# Mutating a minibinder against a fungal J domain-containing protein

A tyrosine, the first of two side by side in a loop, stands out at this site on a J domain-containing protein from Agaricomycetes. Around it lie proline-rich loops and, further along, an arginine-rich helical stretch.

Target sequence, possibly one domain of the protein: MWQTLQKAERLTWISFPWPLIKQPSTPEDITTNAVDAYILSPYYPEKDKDKGRSHRDRIKEHIRRWHPDRFDTKLLPRVVESDRENVKEGAGAVVRGLNDLLRRANTPNPFD

Starting binder, 63 residues in three helices: SLPMSATELTNEYWRLMAAAERTGDELLMELAFRYARRAWAPFGDYTDELERSDREFEREVRR

Modelled complex:
Amino acid sequence: MWQTLQKAERLTWISFPWPLIKQPSTPEDITTNAVDAYILSPYYPEKDKDKGRSHRDRIKEHIRRWHPDRFDTKLLPRVVESDRENVKEGAGAVVRGLNDLLRRANTPNPFD
Amino acid sequence: SLPMSATELTNEYWRLMAAAERTGDELLMELAFRYARRAWAPFGDYTDELERSDREFEREVRR
Repeated sequence: MWQTLQKAERLTWISFPWPLIKQPSTPEDITTNAVDAYILSPYYPEKDKDKGRSHRDRIKEHIRRWHPDRFDTKLLPRVVESDRENVKEGAGAVVRGLNDLLRRANTPNPFD
Repeated sequence: SLPMSATELTNEYWRLMAAAERTGDELLMELAFRYARRAWAPFGDYTDELERSDREFEREVRR
């Protein structure tokens, strides 16, 4: 019953748990720095029961959730047509921001 | 009562996060992040499939 009700929900831009501290109004609000504030928050990893998870593992988990391989085929069709392009662009912006964060984690001396 | 929708859970996150920022309350910040995680529960079919795929890949790598 619960899952049937949840699957019937008409999704919009505001239905998605965008990984940011402030609610984004458009895909342009989803930047690497905005995603960084959420993903790497000290309140995210320190109080979680995901012991052993690195910041890298959290980045990769969210890349999988938002990546178009599954997002565009499984979730995007549930979005109302008027929001579909914006949600697709938003998910793309999330993935780009997460890839940027992953690259930063692989570069120990960013000042150079 | 009816279970919370994806929209309702996500709106609770934004509300709690805004309150946490206004007050500097660490407990509200922790609660907000728990709602951010809970907001994926209505997408459980989707996230379960992603986790199954991930475990299959890891098993193949660990041969």

That tyrosine is the target's Tyr43, and it faces binder helix 2. All structures and binding outcomes here are computed, and none is measured. Each round mutates the parent, meaning the best binder so far.

## Round 1: S5T/L9A/A18E

Predicted affinity for the target after S5T/L9A/A18E: improved. Binder Ser5, just before helix 1, only grazes target Gln6 and Glu9, whereas Thr5 rests against Glu9. Positions 9 and 18 in helix 1 have no lasting target contact before or after. Threonine's extra methyl may help, but the mutations are not tested separately. All three are carried forward in the new parent.

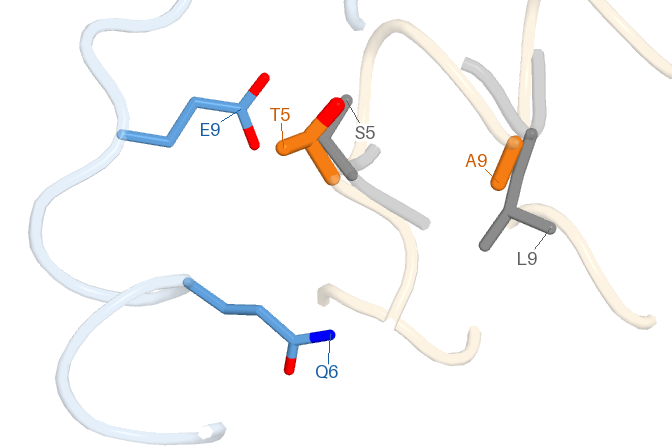
S5T and L9A with target Gln6 and Glu9; old side chains are gray, new ones orange and target residues blue. Only one of the repeated predictions is pictured each time, with dashes for its possible hydrogen bonds; a bond that most other predictions lack is treated as absent in the text.

## Round 2: P3F/W14S/L50H

Substitution set P3F/W14S/L50H is predicted to underperform the parent by far. The variant cannot be placed reliably on the target. In the parent, Pro3 has no stable contact, Leu50 lies against target Arg65 and Arg70, and Trp14 in helix 1 covers target Trp18, Leu20 and Lys22 through Pro24. Losing that broad indole surface is a plausible cause, though not an isolated one. The parent stays.

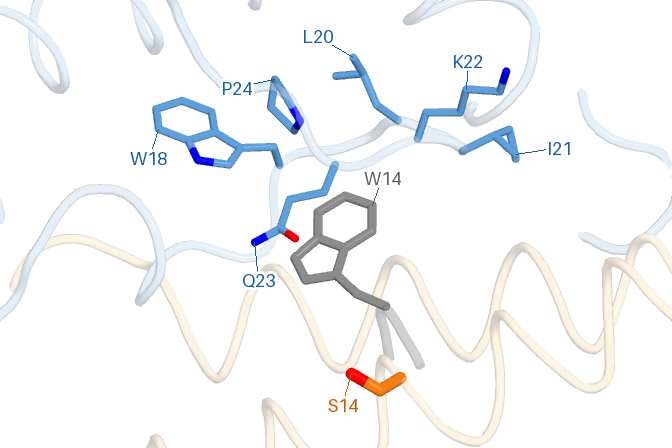
W14S, laid onto the parent's pose, with target Trp18 and Leu20 through Pro24.

## Round 3: Y46F

For the Y46F variant, predicted binding deteriorates sharply. Binder Tyr46, in the loop after helix 2, hydrogen-bonds to the backbone of target Arg65 and Phe71 and nestles among them, Arg70, Lys74 and Leu75. Phe46 keeps only Lys74, and binder Asp45 loses its salt bridge to target Arg78. The hydroxyl appears to seat the ring in this pose. Tyr46 is kept.

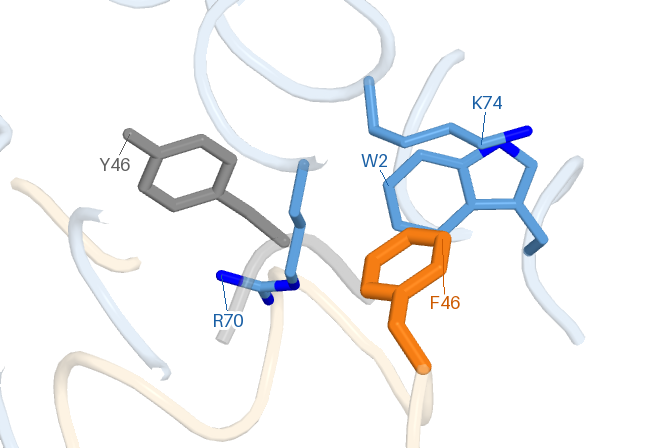
Y46F, with the parent laid onto the new pose, near target Trp2, Arg70 and Lys74.

## Round 4: T10G/E26D/F33W

The modelled interface after T10G/E26D/F33W is much less stable. Binder Thr10 in helix 1 hydrogen-bonds to the target's Ser15 backbone and touches Phe16; Gly10 merely brushes Ile14. In helix 2, Asp26 keeps the hydrogen bond to target Tyr43 but not the packing, while Trp33 retains the contacts of Phe33. Glycine, which also weakens helices, is a reasonable suspect among the three. None is adopted.

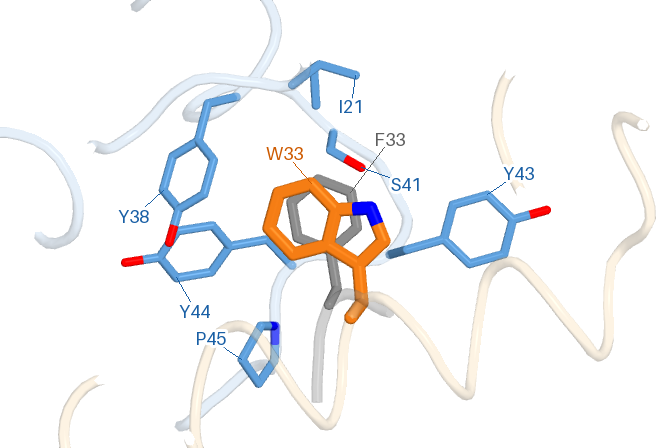
F33W among target Ile21, Tyr38, Ser41, Tyr43, Tyr44 and Pro45.

## Round 5: F33Y/R37M/A39L

F33Y/R37M/A39L is worth a look, because it hardly moves predicted binding. In binder helix 2, Tyr33 gains a hydrogen bond to the target's Tyr38 backbone but leaves Ile21. Met37 replaces an arginine uncomfortably close to target Lys47 and meets Tyr44 and Pro45. Leu39, like alanine, touches target Pro17. Binder Glu26 loses its bond to target Tyr43, so gains and losses may cancel. The parent stays.

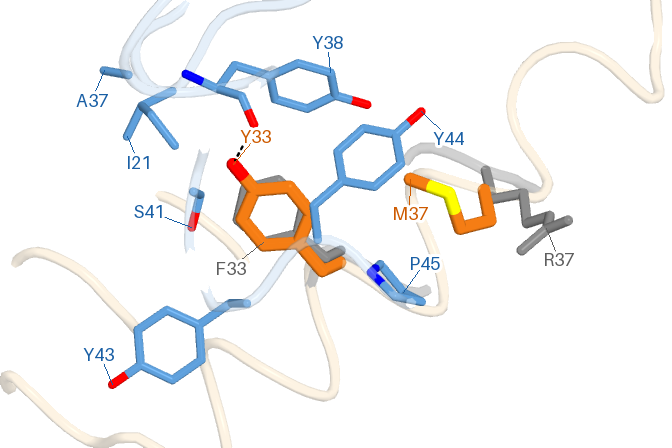
F33Y and R37M beside target Tyr38, Tyr43, Tyr44 and Pro45.

## Round 6: F33V/Y46L/L50D

Predicted affinity after F33V/Y46L/L50D: about unchanged. Binder Val33 keeps only target Tyr38, Tyr44 and Pro45, and Leu46 holds none of the tyrosine's contacts. The binder shifts, and Asp50 in helix 3 forms a salt bridge with target Lys47. That pairing may offset the losses, and Tyr46 seems dispensable in this altered pose. The set is not kept.

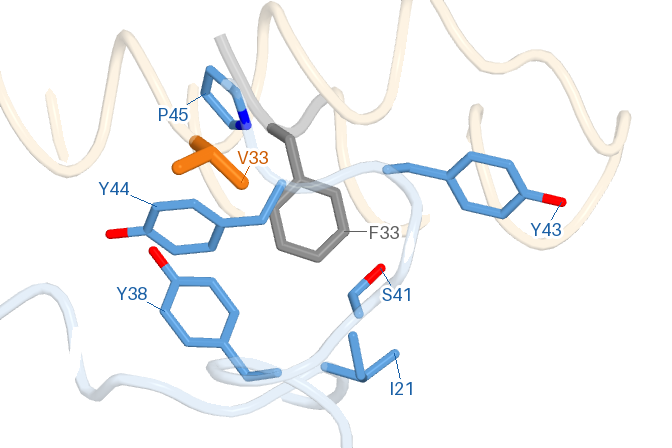
F33V with target Ile21, Tyr38, Ser41 and Tyr43 through Pro45.

## Round 7: F43A

F43A falls far below the parent in predicted binding. Binder Phe43, late in helix 2, sits against target Leu11, Phe16, Pro17 and Leu75; alanine just skims Gln3. The pose moves, and binder Ala6 and Thr7 lose their backbone hydrogen bonds to target Glu9. This hydrophobic cluster seems to need a large side chain to hold the binder in register. Phe43 stays.

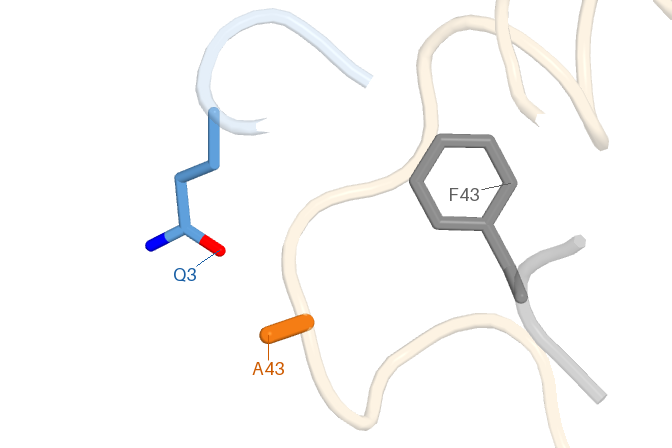
F43A, with the parent laid onto the new pose, near target Gln3.

## Round 8: T7Q/F33L/D45Q

For the T7Q/F33L/D45Q variant, binding is expected to weaken greatly. At the start of binder helix 1, Gln7 keeps the backbone bond to target Glu9 but loses threonine's side-chain bonds to Glu9 and Ser15. Leu33 gives up target Ile21 and Ser41. Neutral Gln45 trades the salt bridge with target Arg78 for contact with Trp2. Either polar loss could contribute. The parent is retained.

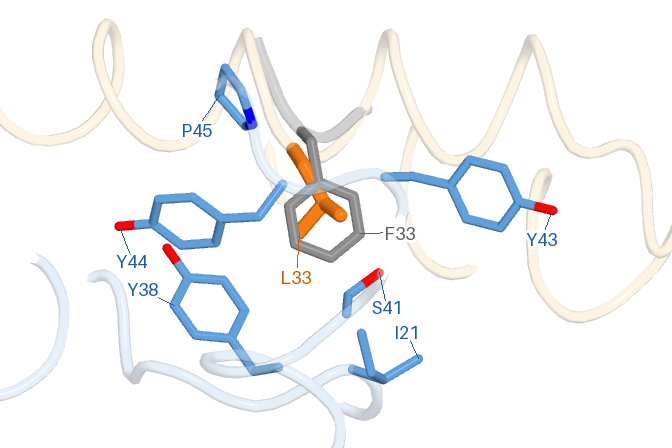
F33L with target Ile21, Tyr38, Ser41 and Tyr43 through Pro45.

## Round 9: E26I

The computed interface after E26I is far less stable. Binder Glu26 both leans on target Tyr43 and hydrogen-bonds to it; isoleucine only leans. Binder Phe33 also loses target Ile21, and binder Phe43 loses target Phe16. Because the Tyr43 bond vanishes without a net cost in round 5, the wider loosening may matter too. Glu26 stays.

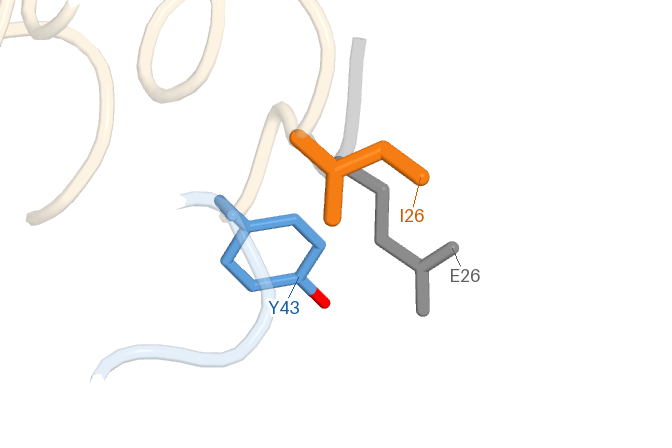
E26I beside target Tyr43.

## Round 10: E21S/F33L/L50Y

E21S/F33L/L50Y merits a look, as it leaves predicted binding about level. Ser21 in binder helix 1 scarcely reaches target Ile21, which glutamate rests on. Leu33 keeps target Tyr38, Tyr44 and Pro45, and Tyr50 finds no lasting partner. In the shifted pose, binder Trp40 gains target Leu75 and binder Phe43 gains target Arg78, perhaps compensating. Leucine at 33 is tolerable in this company. The parent stays.

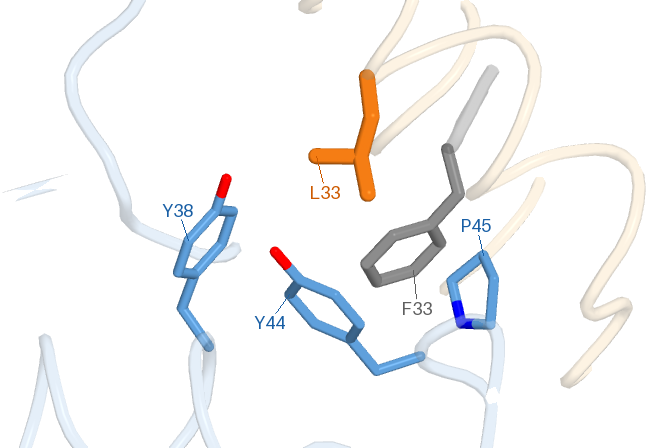
F33L, with the parent laid onto the new pose, near target Tyr38, Tyr44 and Pro45.

## Round 11: F33S/Y46M/L50E

Predicted affinity after F33S/Y46M/L50E: reduced. Binder Ser33 touches only target Tyr43, Met46 has no stable contact, and in the shifted pose Glu50 sits near the like charge of target Glu61. Compared with the similar set in round 6, this one lacks both a hydrophobic residue at 33 and the bridge to target Lys47. Either could explain the drop, and the set is discarded.

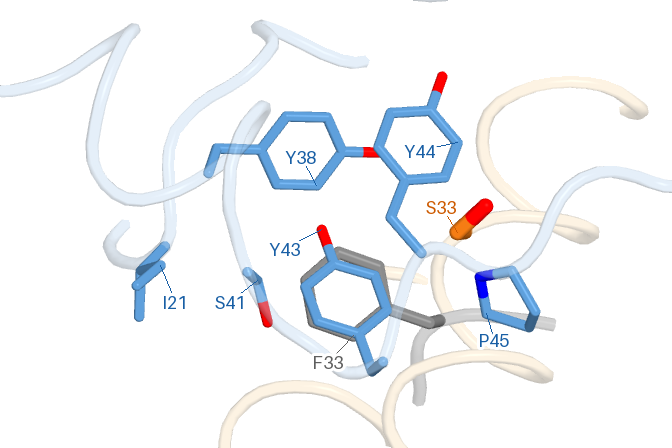
F33S with target Ile21, Tyr38, Ser41 and Tyr43 through Pro45.

## Round 12: T7E

T7E trails the parent by a wide margin in predicted binding. Binder Glu7 touches target Ser15 but makes none of threonine's hydrogen bonds, and neighbouring Thr5 and Ala6 let go of target Glu9. An acid near Glu9 may be repelled, but neutral glutamine also loses the side-chain bonds in round 8. The likelier common need is a short side chain with a hydroxyl. Thr7 stays.

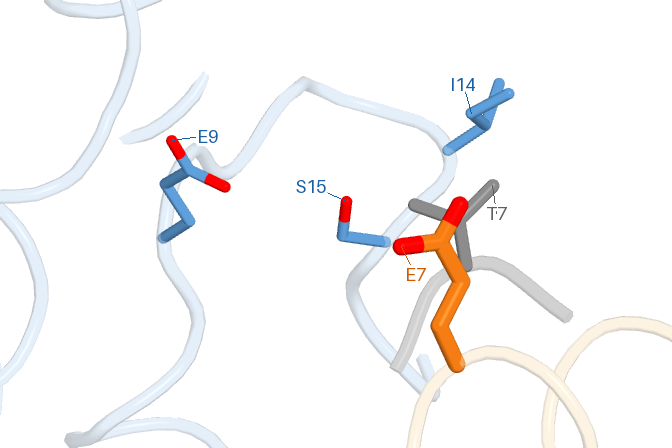
T7E near target Glu9, Ile14 and Ser15.

## Round 13: E26R

For the E26R variant, modelled binding deteriorates. Binder Arg26 lies against target Tyr43 without a hydrogen bond. As with isoleucine, the binder's Phe33 and Phe43 lose target Ile21 and Phe16, respectively. Two very different replacements give the same pattern, suggesting that glutamate helps position helix 2. The parent is retained.

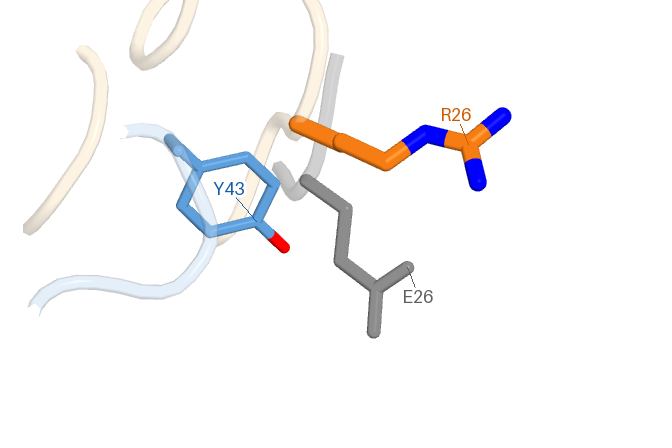
E26R beside target Tyr43.

## Round 14: L2W/W40Q/D54Y

The predicted interface after L2W/W40Q/D54Y is much less stable. Binder position 2 stays off the target. Trp40 in helix 2 spans target Pro17, Arg65 and Trp66; glutamine adds a hydrogen bond to Arg65 but loses Trp66. Tyr54 in helix 3 forfeits aspartate's salt bridge with target Arg64, and the pose shifts. Lost aromatic bulk and lost charge are both candidate causes. Nothing is carried forward.

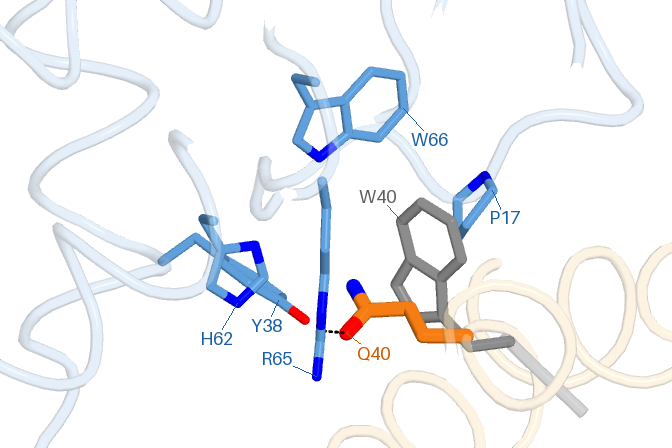
W40Q with target Pro17, Tyr38, His62, Arg65 and Trp66.

## Round 15: T5I

T5I is worth a look, because it severely impairs predicted binding. Binder Ile5 loses contact with target Glu9, and binder Thr7 loses its hydrogen bonds to that same residue. Serine and threonine, which can both cap the start of a helix, preserve those bonds at this position. Isoleucine has no hydroxyl, so the start of helix 1 may lose its alignment. Thr5 stays.

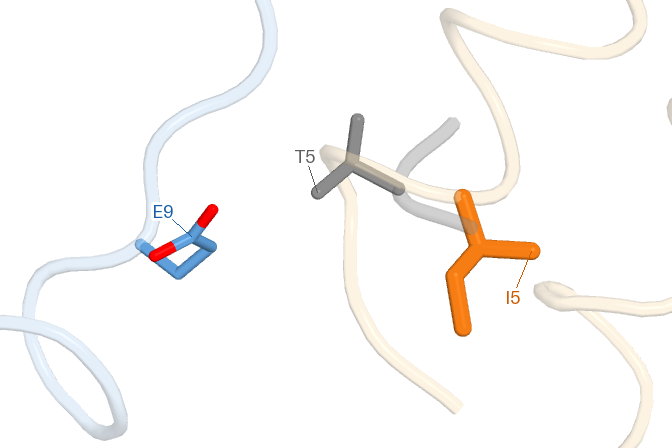
T5I near target Glu9.

## Round 16: F33Y/R37Q/A39V

Predicted affinity after F33Y/R37Q/A39V: reduced. Binder Tyr33 keeps all of phenylalanine's contacts and bonds to the target's Tyr38 backbone. Gln37 exchanges target Lys47 for Pro45, and Val39 still touches target Pro17. These contacts do not explain the decline. Relative to round 5 only positions 37 and 39 differ, and valine's poor helix propensity is one possibility. The parent stays.

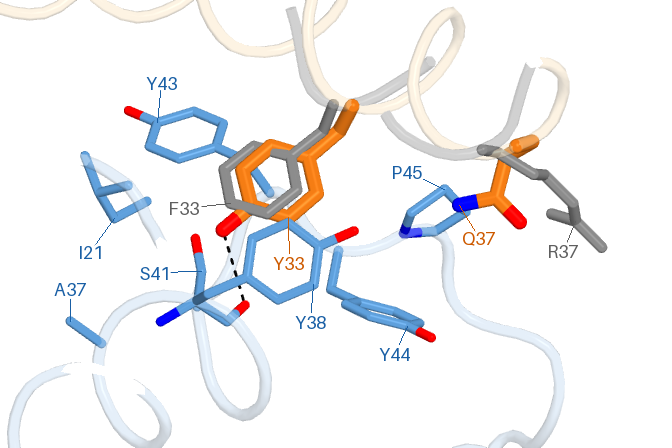
F33Y and R37Q beside target Tyr38, Tyr43, Tyr44 and Pro45.

## Round 17: Y13L

Y13L roughly matches the parent in predicted binding. Tyr13 in binder helix 1 hydrogen-bonds to the target's Leu20 backbone, whereas leucine settles against Pro17. Binder Thr10 moves its hydrogen bond from the backbone of target Ser15 to that of Ile14, and binder Met17 gains target Tyr38. Nonpolar contact can apparently stand in for the polar one here. Tyr13 is kept.

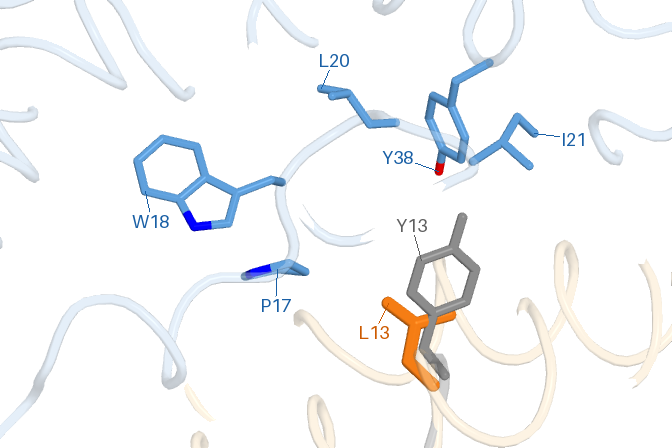
Y13L with target Pro17, Trp18, Leu20, Ile21 and Tyr38.

## Round 18: L50E

For the L50E variant, predicted binding improves. Binder position 50 leaves target Arg65 and Arg70 and forms a salt bridge with Lys47, despite nearby Glu61. The pose shifts: binder Tyr46 withdraws, and binder Asp45 swaps target Arg78 for Arg64 and Arg70. These charge pairings plausibly supply the gain. The same glutamate makes no bridge in round 11, so its benefit appears to depend on context. L50E joins the parent.

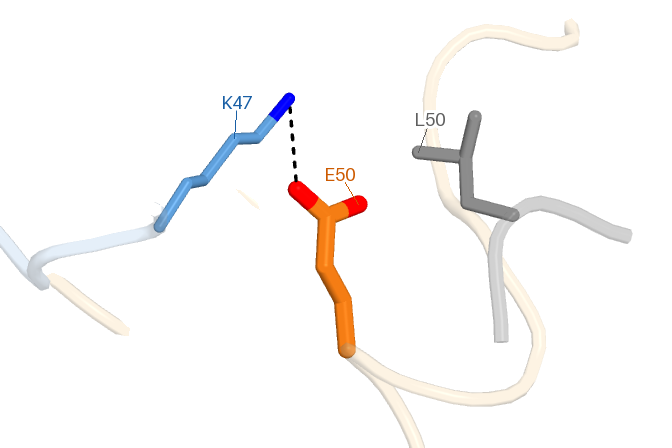
L50E, with the previous parent laid onto the new pose, beside target Lys47.

## Round 19: E26V/A39R/E50V

The computed interface after E26V/A39R/E50V is less stable. Binder Arg39 adds hydrogen bonds to target Tyr38 and the Trp18 backbone. However, Val26 cannot bond to target Tyr43, and Val50 exchanges the bridge to target Lys47 for contact with Arg64 and Arg70 as the pose shifts. Losing both glutamates may outweigh the new bonds, though arginine's own effect is unresolved. The parent stays.

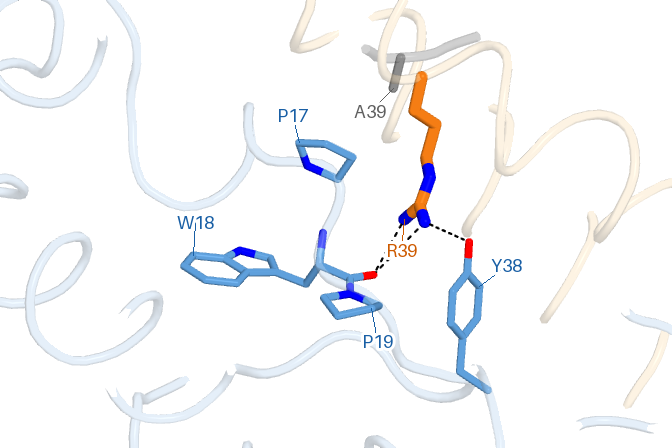
A39R with target Pro17, Trp18, Pro19 and Tyr38.

## The best design and what the target wants

The best design comes from round 18 and carries S5T/L9A/A18E/L50E. Its interface is confidently modelled, and its predicted binding is far better than the starting binder's.

Final binder: SLPMTATEATNEYWRLMEAAERTGDELLMELAFRYARRAWAPFGDYTDEEERSDREFEREVRR

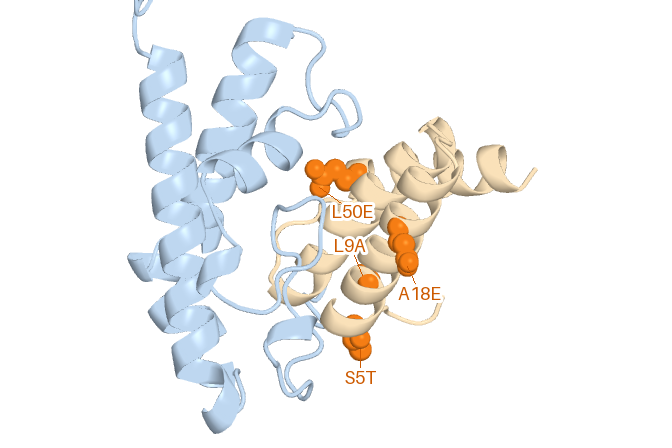
The final complex, with the target pale blue, the binder pale orange and side chains that differ from the start as orange spheres.

The predictions favor short, hydroxyl-bearing residues at binder positions 5 and 7, which align helix 1 with target Glu9 and Ser15. They also favor a large hydrophobic side chain, here phenylalanine, at binder position 43 against target Leu11, Phe16 and Leu75. Binder Thr10, Trp14 and Trp40 look worth keeping, although each is changed only alongside other residues.

Around target Tyr43, the models prefer glutamate at binder position 26 and a hydrophobic or aromatic residue at 33. Position 13 accepts tyrosine or leucine. Toward the basic part of the site they favor acids, with binder Glu50 paired to target Lys47 and binder Asp45 to target Arg64 and Arg70. Binder Tyr46 seems to need its hydroxyl in the earlier pose, but makes no steady contact in the final one.

The predictions argue against isoleucine at binder position 5, long side chains at 7, isoleucine or arginine at 26, and alanine at 43. An added hydrogen bond does not by itself raise predicted affinity, so each mutation is best judged by what happens to the whole interface.